# Exploring mutations in a minibinder for ribonuclease VapC

The target is ribonuclease VapC from Actinomycetota.

Target sequence: MRVYVDTSALIKRVIVERESTDLEDALEEYADRHVLLASSTLAWVEVGRAVRSRYDASYGDVADEVSAALAGIAEHRMDREVISLSRRLPPNALRSLDAIHLASAVLLDVEVMVTYDRRLAEAAALAGIRCTAPGDGE

Starting binder sequence: MTPREQLDEVFAQFRELKRQVDEEAARGDEDPDGLPALDPELSGALIRLAREISEIRREIQRQ

The predicted pose of the binder on its target:
Amino acid sequence: MRVYVDTSALIKRVIVERESTDLEDALEEYADRHVLLASSTLAWVEVGRAVRSRYDASYGDVADEVSAALAGIAEHRMDREVISLSRRLPPNALRSLDAIHLASAVLLDVEVMVTYDRRLAEAAALAGIRCTAPGDGE
Amino acid sequence: MTPREQLDEVFAQFRELKRQVDEEAARGDEDPDGLPALDPELSGALIRLAREISEIRREIQRQ
Repeated sequence: MRVYVDTSALIKRVIVERESTDLEDALEEYADRHVLLASSTLAWVEVGRAVRSRYDASYGDVADEVSAALAGIAEHRMDREVISLSRRLPPNALRSLDAIHLASAVLLDVEVMVTYDRRLAEAAALAGIRCTAPGDGE
Repeated sequence: MTPREQLDEVFAQFRELKRQVDEEAARGDEDPDGLPALDPELSGALIRLAREISEIRREIQRQ
């Protein structure tokens, strides 16, 4: 079983929000069942930028936090197949970075995507991928 | 021990475990889809340590 975790979820591991407890519980439950948790190498960029912005910090000041956000998550490279699929995925409104996440999730044949990004979740549903957002709407 | 001292200790444990994971990945065996090998028990240990780091940081921010 493979589960994809996008940047909107990874961020809640290091920038604590209302949903963070439920997210961490879900990640631990997946890990206990030996589920492969994956994301994109793109997530390093997105998490790094978000953490630096949140704390108004240089990367050196937050490198440990960025590493913790990706801890235990396997990284899917943005190879030629990812790039090719990314530009072809519907819908027309799908943003470029979300398209990269979705392309990786499709190519990895994940059963579930963990995301709090509504636009990405809608695109994933069109691709036949079930989405969860632990603690959302609670 | 202060929360900052606790944080330093947990990050030391995290770095050591990450080193072990990187050594296993360095075997060169990959999943057919190009994912590095990642031992599920080591993945779970990293997830739990990262959660502990986050909890200690939240405690520091409350002070």

Every structure and binding outcome here is a computed prediction, with no measurement behind it.

## Trial 1

What does threonine in place of Pro36 do in the binder's loop? Predicted affinity increases, and this becomes the working design. Proline only grazes the target's Glu75, whereas threonine hydrogen-bonds to that residue's backbone, including a backbone-to-backbone bond. A likely reason is that threonine has the backbone NH that proline lacks. Nearby, binder Gly34 gains a backbone bond with target Arg77 and binder Leu38 meets target Ile73, although binder Asp31 loses its salt bridge to target Arg2.

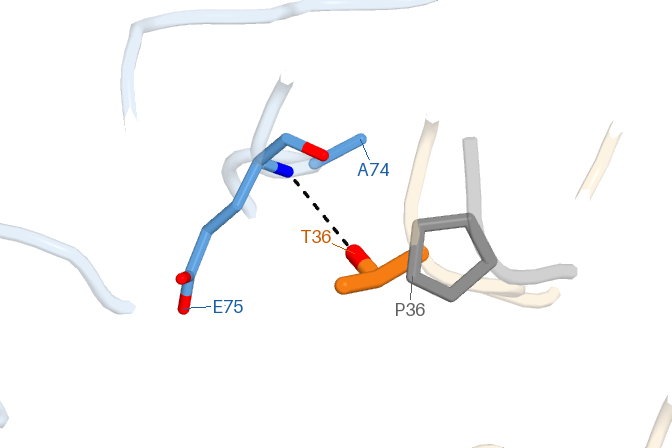
Threonine (orange) in place of Pro36 (gray), with the target's Ala74 and Glu75 in blue. Dashes in these pictures mark polar contacts in a single prediction; a bond that most other predictions lack is treated as absent in the text.

## Trial 2

How does alanine in place of Ser43 fare in the binder's second helix? The ranking is about the same, so serine stays. Alanine still rests against the target's Gly72 but has no hydroxyl to bond with its backbone. Binder Ile47 also moves against that glycine, so the hydrogen bond may be either dispensable or compensated.

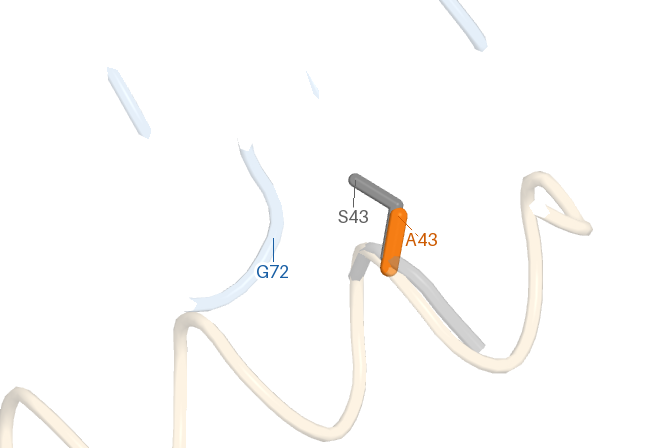
Alanine in place of Ser43, beside the target's Gly72.

## Trial 3

What follows from aspartate in place of Gly34 in the binder's loop? The result is a predicted loss. The backbone bond to target Arg77 survives and a salt bridge joins it, but the new carboxylate lies near target Asp79. Repulsion may outweigh the added attraction, or the loop may need glycine's flexibility.

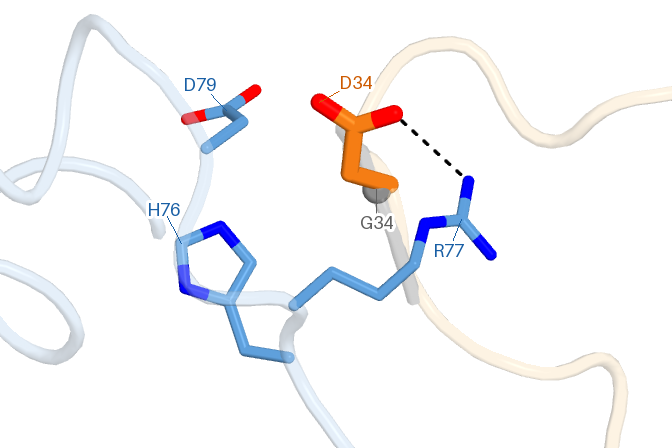
Aspartate in place of Gly34, with the target's His76, Arg77 and Asp79.

## Trial 4

Does tyrosine in place of Lys18, in the binder's first helix, change the ranking? The design ranks lower. Lysine hardly reaches target Ser67, while the aromatic ring lies against both Ser67 and Ala71. On the binder's second helix, polar contacts shift toward target Glu24 and a bond to target Arg13 disappears. These mixed changes do not clearly explain the decline.

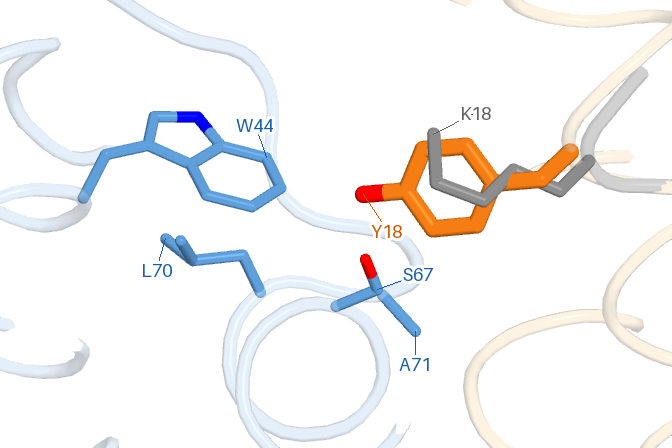
Tyrosine in place of Lys18, with the target's Trp44, Ser67, Leu70 and Ala71.

## Trial 5

What happens with asparagine in place of Leu46 in the binder's second helix? Predicted binding is much weaker. Leucine covers the target's Ala71 and Gly72, but asparagine touches only Ala71. These small residues offer no polar side chain for an amide to pair with, so the patch probably prefers a hydrophobic cover.

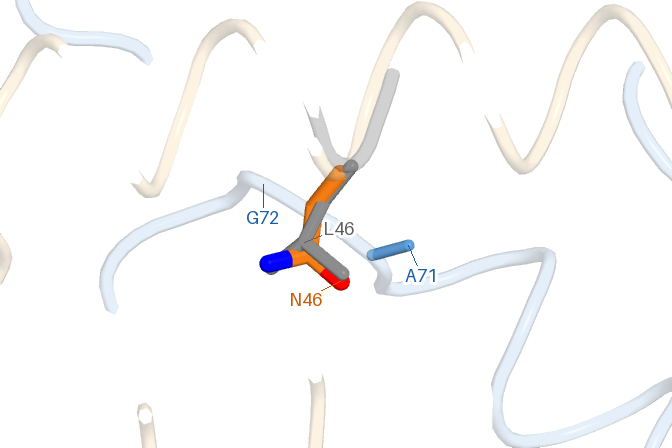
Asparagine in place of Leu46, near the target's Ala71 and Gly72.

## Trial 6

And what about arginine in place of the binder's Leu46? This mutation brings a large predicted loss. Arginine also keeps target Ala71 and loses Gly72, and the binder's Leu38 and Ser43 let go of that glycine too. A short neutral replacement and a long charged one both fare badly, suggesting that leucine's nonpolar shape is what matters.

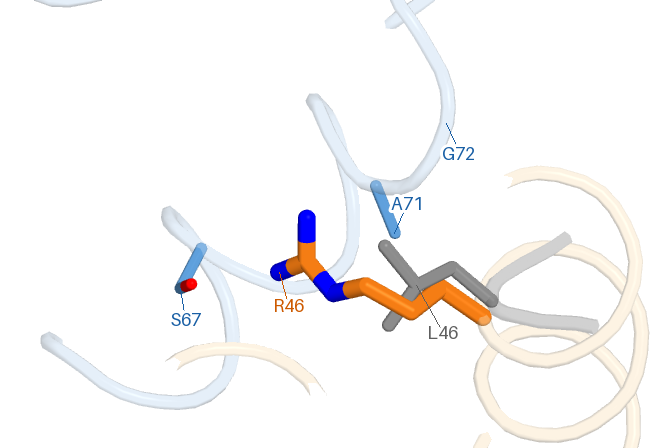
Arginine in place of Leu46, with the target's Ser67, Ala71 and Gly72.

## Trial 7

How does the binder respond to valine in place of both Leu38 in the loop and Ile47 in the second helix? Predicted affinity decreases. Leu38 spans the target's Gly72, Ile73 and Ala74, while the shorter valine finds no lasting contact. Binder Val47 keeps target Leu27 and adds Ala31. Lost reach in the loop seems the likelier cause, though the mutations are not tested separately.

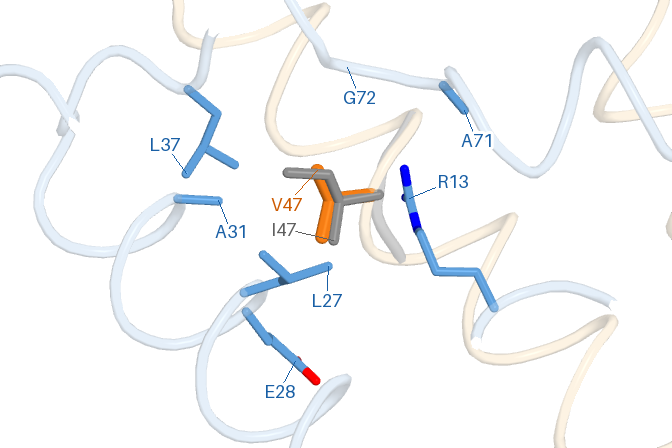
Valine in place of Ile47, with target residues including Leu27, Ala31 and Gly72.

## Trial 8

What comes of proline in place of Arg51 and methionine in place of Ser54, both in the binder's second helix? The design ranks far lower. Proline still touches target Glu24 but gives up arginine's salt bridges to Asp25 and Glu28. Methionine exchanges serine's bond to the target's Arg13 backbone for packing against Val14 and Glu65. Lost charge pairing and proline's strain on a helix are plausible causes, but neither mutation is isolated.

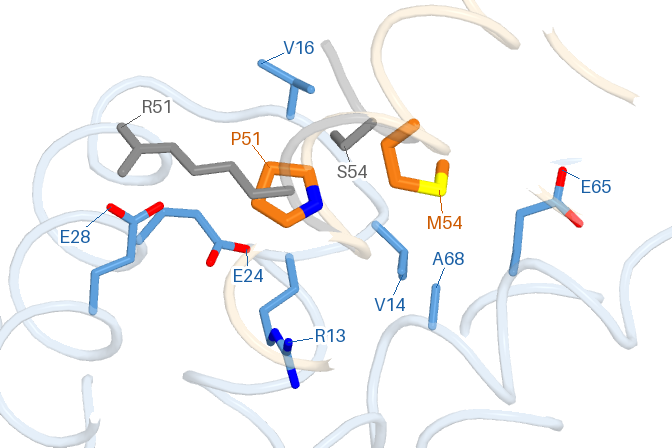
Proline in place of Arg51 and methionine in place of Ser54, with the target's Val14, Glu24, Glu28 and Glu65.

## Trial 9

Does serine in place of Thr36 matter in the binder's loop? Predicted binding is essentially unchanged, and the working design keeps threonine. Serine makes the same hydrogen bonds to the backbone of target Glu75, so threonine's extra methyl group appears to contribute little.

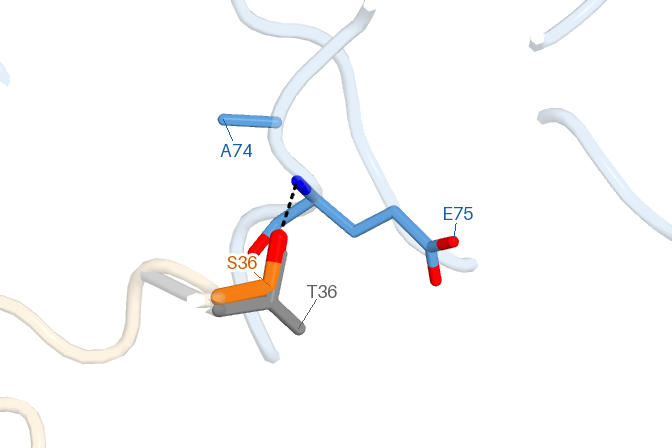
Serine in place of Thr36, beside the target's Ala74 and Glu75.

## Trial 10

What if the binder's second helix carries lysine in place of Arg51 and leucine in place of Arg57? The pair gives a predicted gain, and both mutations enter the working design. Lysine preserves the salt bridges to target Asp25 and Glu28, as suits an acidic patch. Leucine trades a salt bridge with target Glu65 for nonpolar contact with Val14. Elsewhere, binder Phe11 reaches target Glu65, and binder Ile53 takes over from Ala50 against target Ala68. Either mutation, or both, could be responsible.

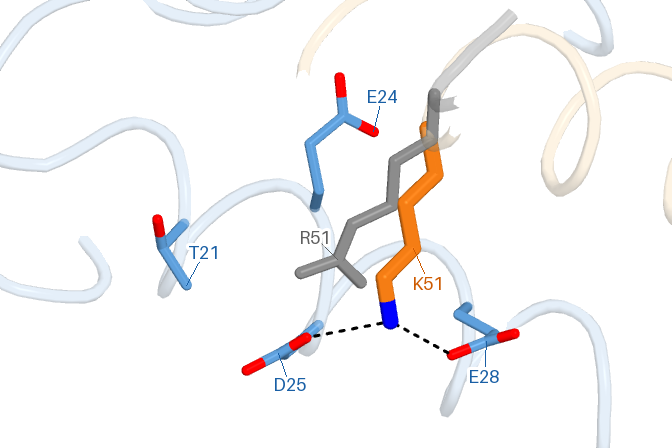
Lysine in place of Arg51, with the target's Thr21, Glu24, Asp25 and Glu28.

## Trial 11

Where does the binder land with valine in place of Leu35 in the loop and glutamine in place of Ala50 in the second helix? It ranks lower. Valine retains the target's His76 and Leu108 but loses Ala74. Glutamine goes well beyond alanine's glancing contacts, hydrogen-bonding to target Arg13 and Glu24 and pressing against Ala68 and Ala71. Those additions may not repay the thinner loop packing or the cost of burying an amide.

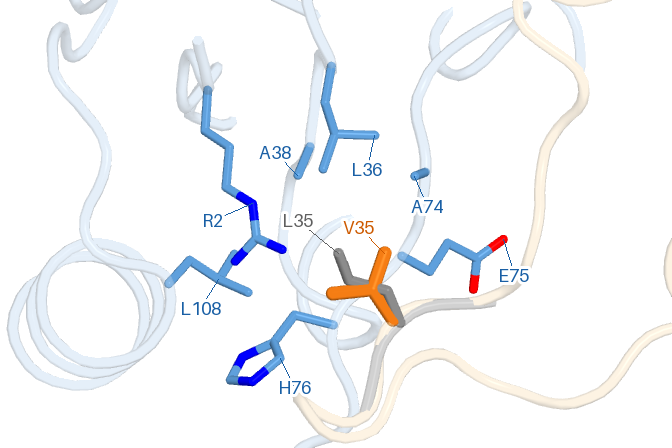
Valine in place of Leu35, with target residues including Ala74, His76 and Leu108.

## Trial 12

What is the effect of alanine in place of Leu38 in the binder's loop, together with arginine in place of Ser54 in its second helix? Predicted affinity decreases sharply. Alanine loses leucine's hold on target Gly72 through Ala74, and the binder's Leu35 and Ser43 also lose contacts there. Arginine lies along target Arg13, Ser20 and Glu24 without serine's backbone hydrogen bond. As in trial 7, shortening Leu38 is a suspect, though arginine may share the blame.

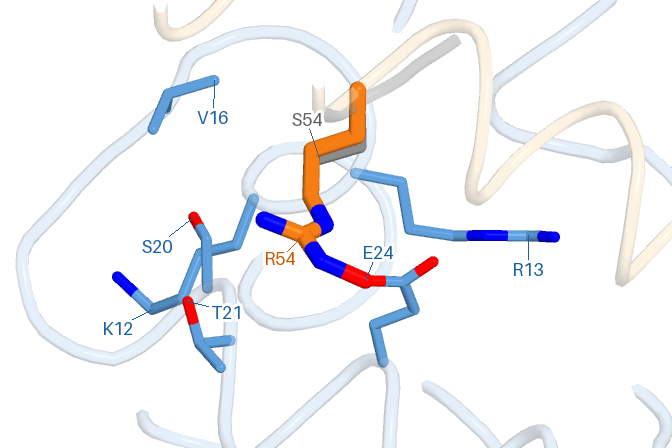
Arginine in place of Ser54, with the target's Arg13, Ser20 and Glu24.

## Trial 13

How do glutamate in place of Gly34 in the loop and methionine in place of Lys51 in the second helix affect the binder? They are expected to hurt greatly. The complex cannot be modelled reliably, so the new contacts are unknown. In the working design, Gly34 bonds to the backbone of target Arg77, and the binder's Lys51 pairs with target Asp25 and Glu28. Neutral methionine cannot form those salt bridges, which may be part of the problem.

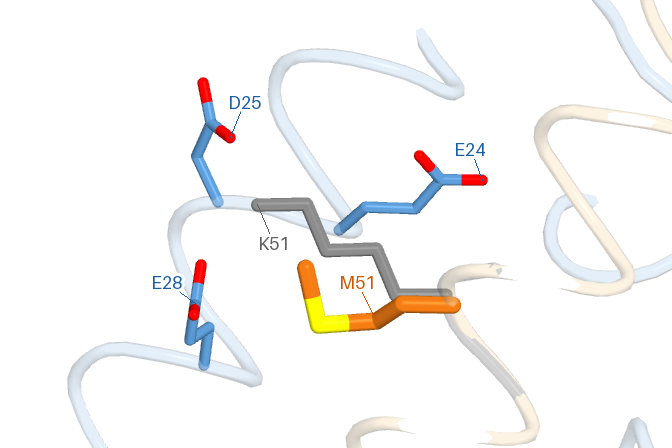
Methionine in place of Lys51, with the target's Glu24, Asp25 and Glu28.

## Trial 14

What about tryptophan in place of Asp33 in the binder's loop, with threonine in place of Leu57 in its second helix? Predicted binding is weaker. Tryptophan keeps the backbone hydrogen bond to target His76 but swaps the Arg2 salt bridge for packing against Arg2, Leu108 and Asp109. Threonine touches target Val16 instead of Val14, and the binder's Ser54 and Gln61 lose hydrogen bonds. The added bulk apparently does not offset these losses.

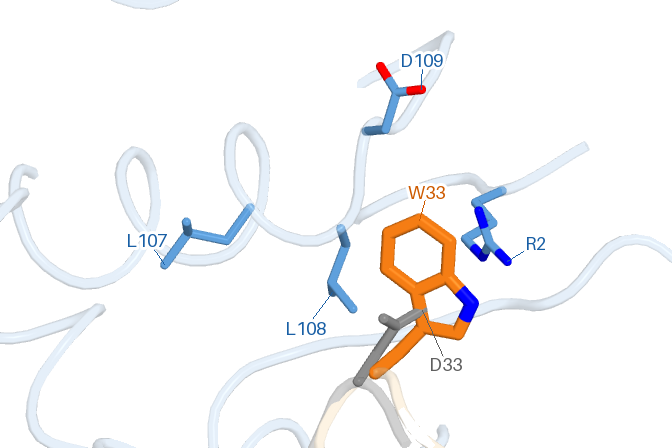
Tryptophan in place of Asp33, with the target's Arg2, Leu108 and Asp109.

## Trial 15

How does the binder fare with valine in place of Leu38 in the loop and aspartate in place of Ser54 in the second helix? The predicted loss is large. Valine again falls short of target Gly72 through Ala74. Aspartate drops the bond to target Arg13 and sets a negative charge beside Glu24. That repulsion may compound the missing loop packing.

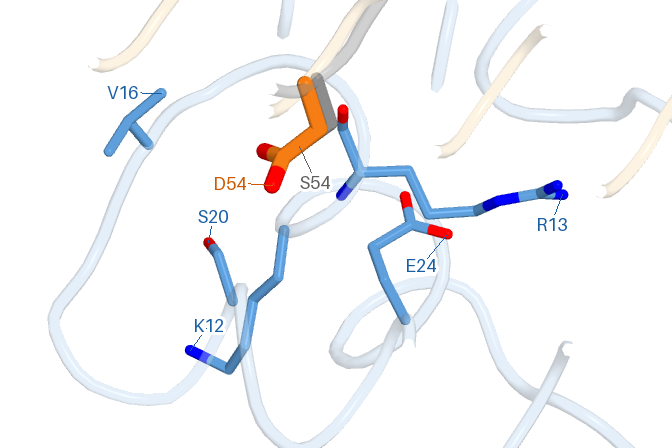
Aspartate in place of Ser54, with the target's Arg13, Ser20 and Glu24.

## Trial 16

What results from methionine in place of Ser54 and lysine in place of Leu57 in the binder's second helix? Predicted binding is stronger, and the working design takes both mutations. Methionine gives up the bond to target Arg13 and stretches across Ser20, Thr21 and Glu24. Lysine replaces leucine's packing against target Val14 with a hydrogen bond to its backbone, while binder Arg58 gains one to the backbone of target Glu17. Methionine sits differently in trial 8, so its value may depend on its neighbors, and its share of this gain is unknown.

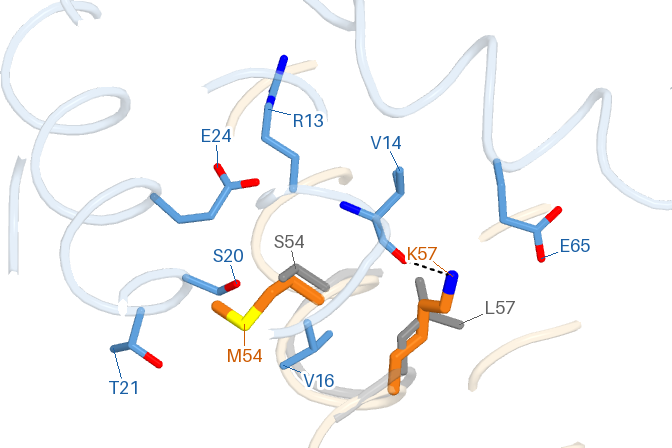
Methionine in place of Ser54 and lysine in place of Leu57, with the target's Val14, Ser20, Thr21 and Glu24.

## Trial 17

What do aspartate in place of Phe11 in the binder's first helix and glutamine in place of Lys57 in its second do together? The design ranks much lower. Phenylalanine lies against target Asp64 and Glu65, and lysine bonds to target Val14, but neither replacement holds a stable contact. The two target acids probably repel aspartate, although the lost hydrogen bond may also count.

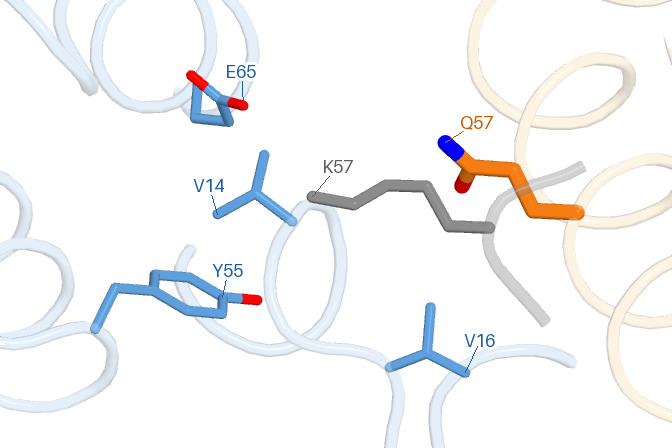
Glutamine in place of Lys57, with the target's Val14, Val16, Tyr55 and Glu65.

## What the predictions favor

The best design comes from trial 16 and ranks far higher than the start, with a confidently predicted interface. It carries threonine in place of Pro36, lysine in place of Arg51, methionine in place of Ser54 and lysine in place of Arg57.

Final binder sequence: MTPREQLDEVFAQFRELKRQVDEEAARGDEDPDGLTALDPELSGALIRLAKEIMEIKREIQRQ

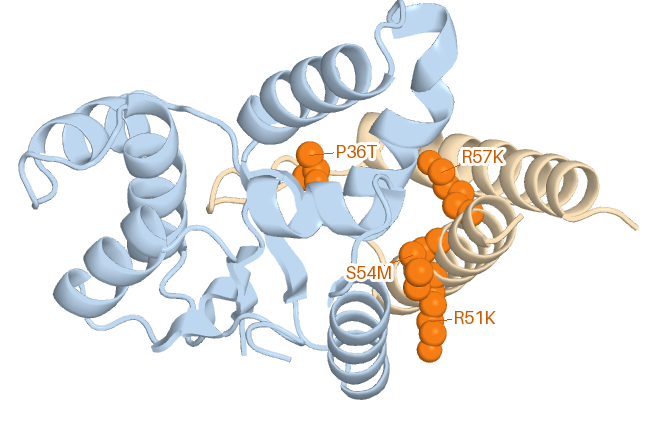
The final complex, with the target pale blue, the binder pale orange and side chains that differ from the start as orange spheres.

The predictions favor a binder loop that pairs its backbone with the target's Glu75 and Arg77, using threonine or serine at binder position 36 and glycine at 34. They also favor hydrophobic cover over target Ala71 through His76, supplied by binder Leu35, Leu38 and Leu46. The evidence is most direct for Leu46, since the other two change only in paired mutations.

Around this patch, the favored binder matches charges: its Asp33 meets target Arg2, and its Lys51 meets target Asp25 and Glu28. Its aromatic Phe11 and Phe14 lie along the target helix from Asp64 to Ala71, while its Met54 and Lys57 together offer flexible packing and a hydrogen bond to the target's backbone.

The predictions argue against polar replacements for binder Leu46 and acidic ones for Gly34. With less certainty, they disfavor shortening the loop leucines, removing the positive charge at binder position 51, or placing acids at positions 11 and 54. Extra contacts alone do not ensure a predicted gain.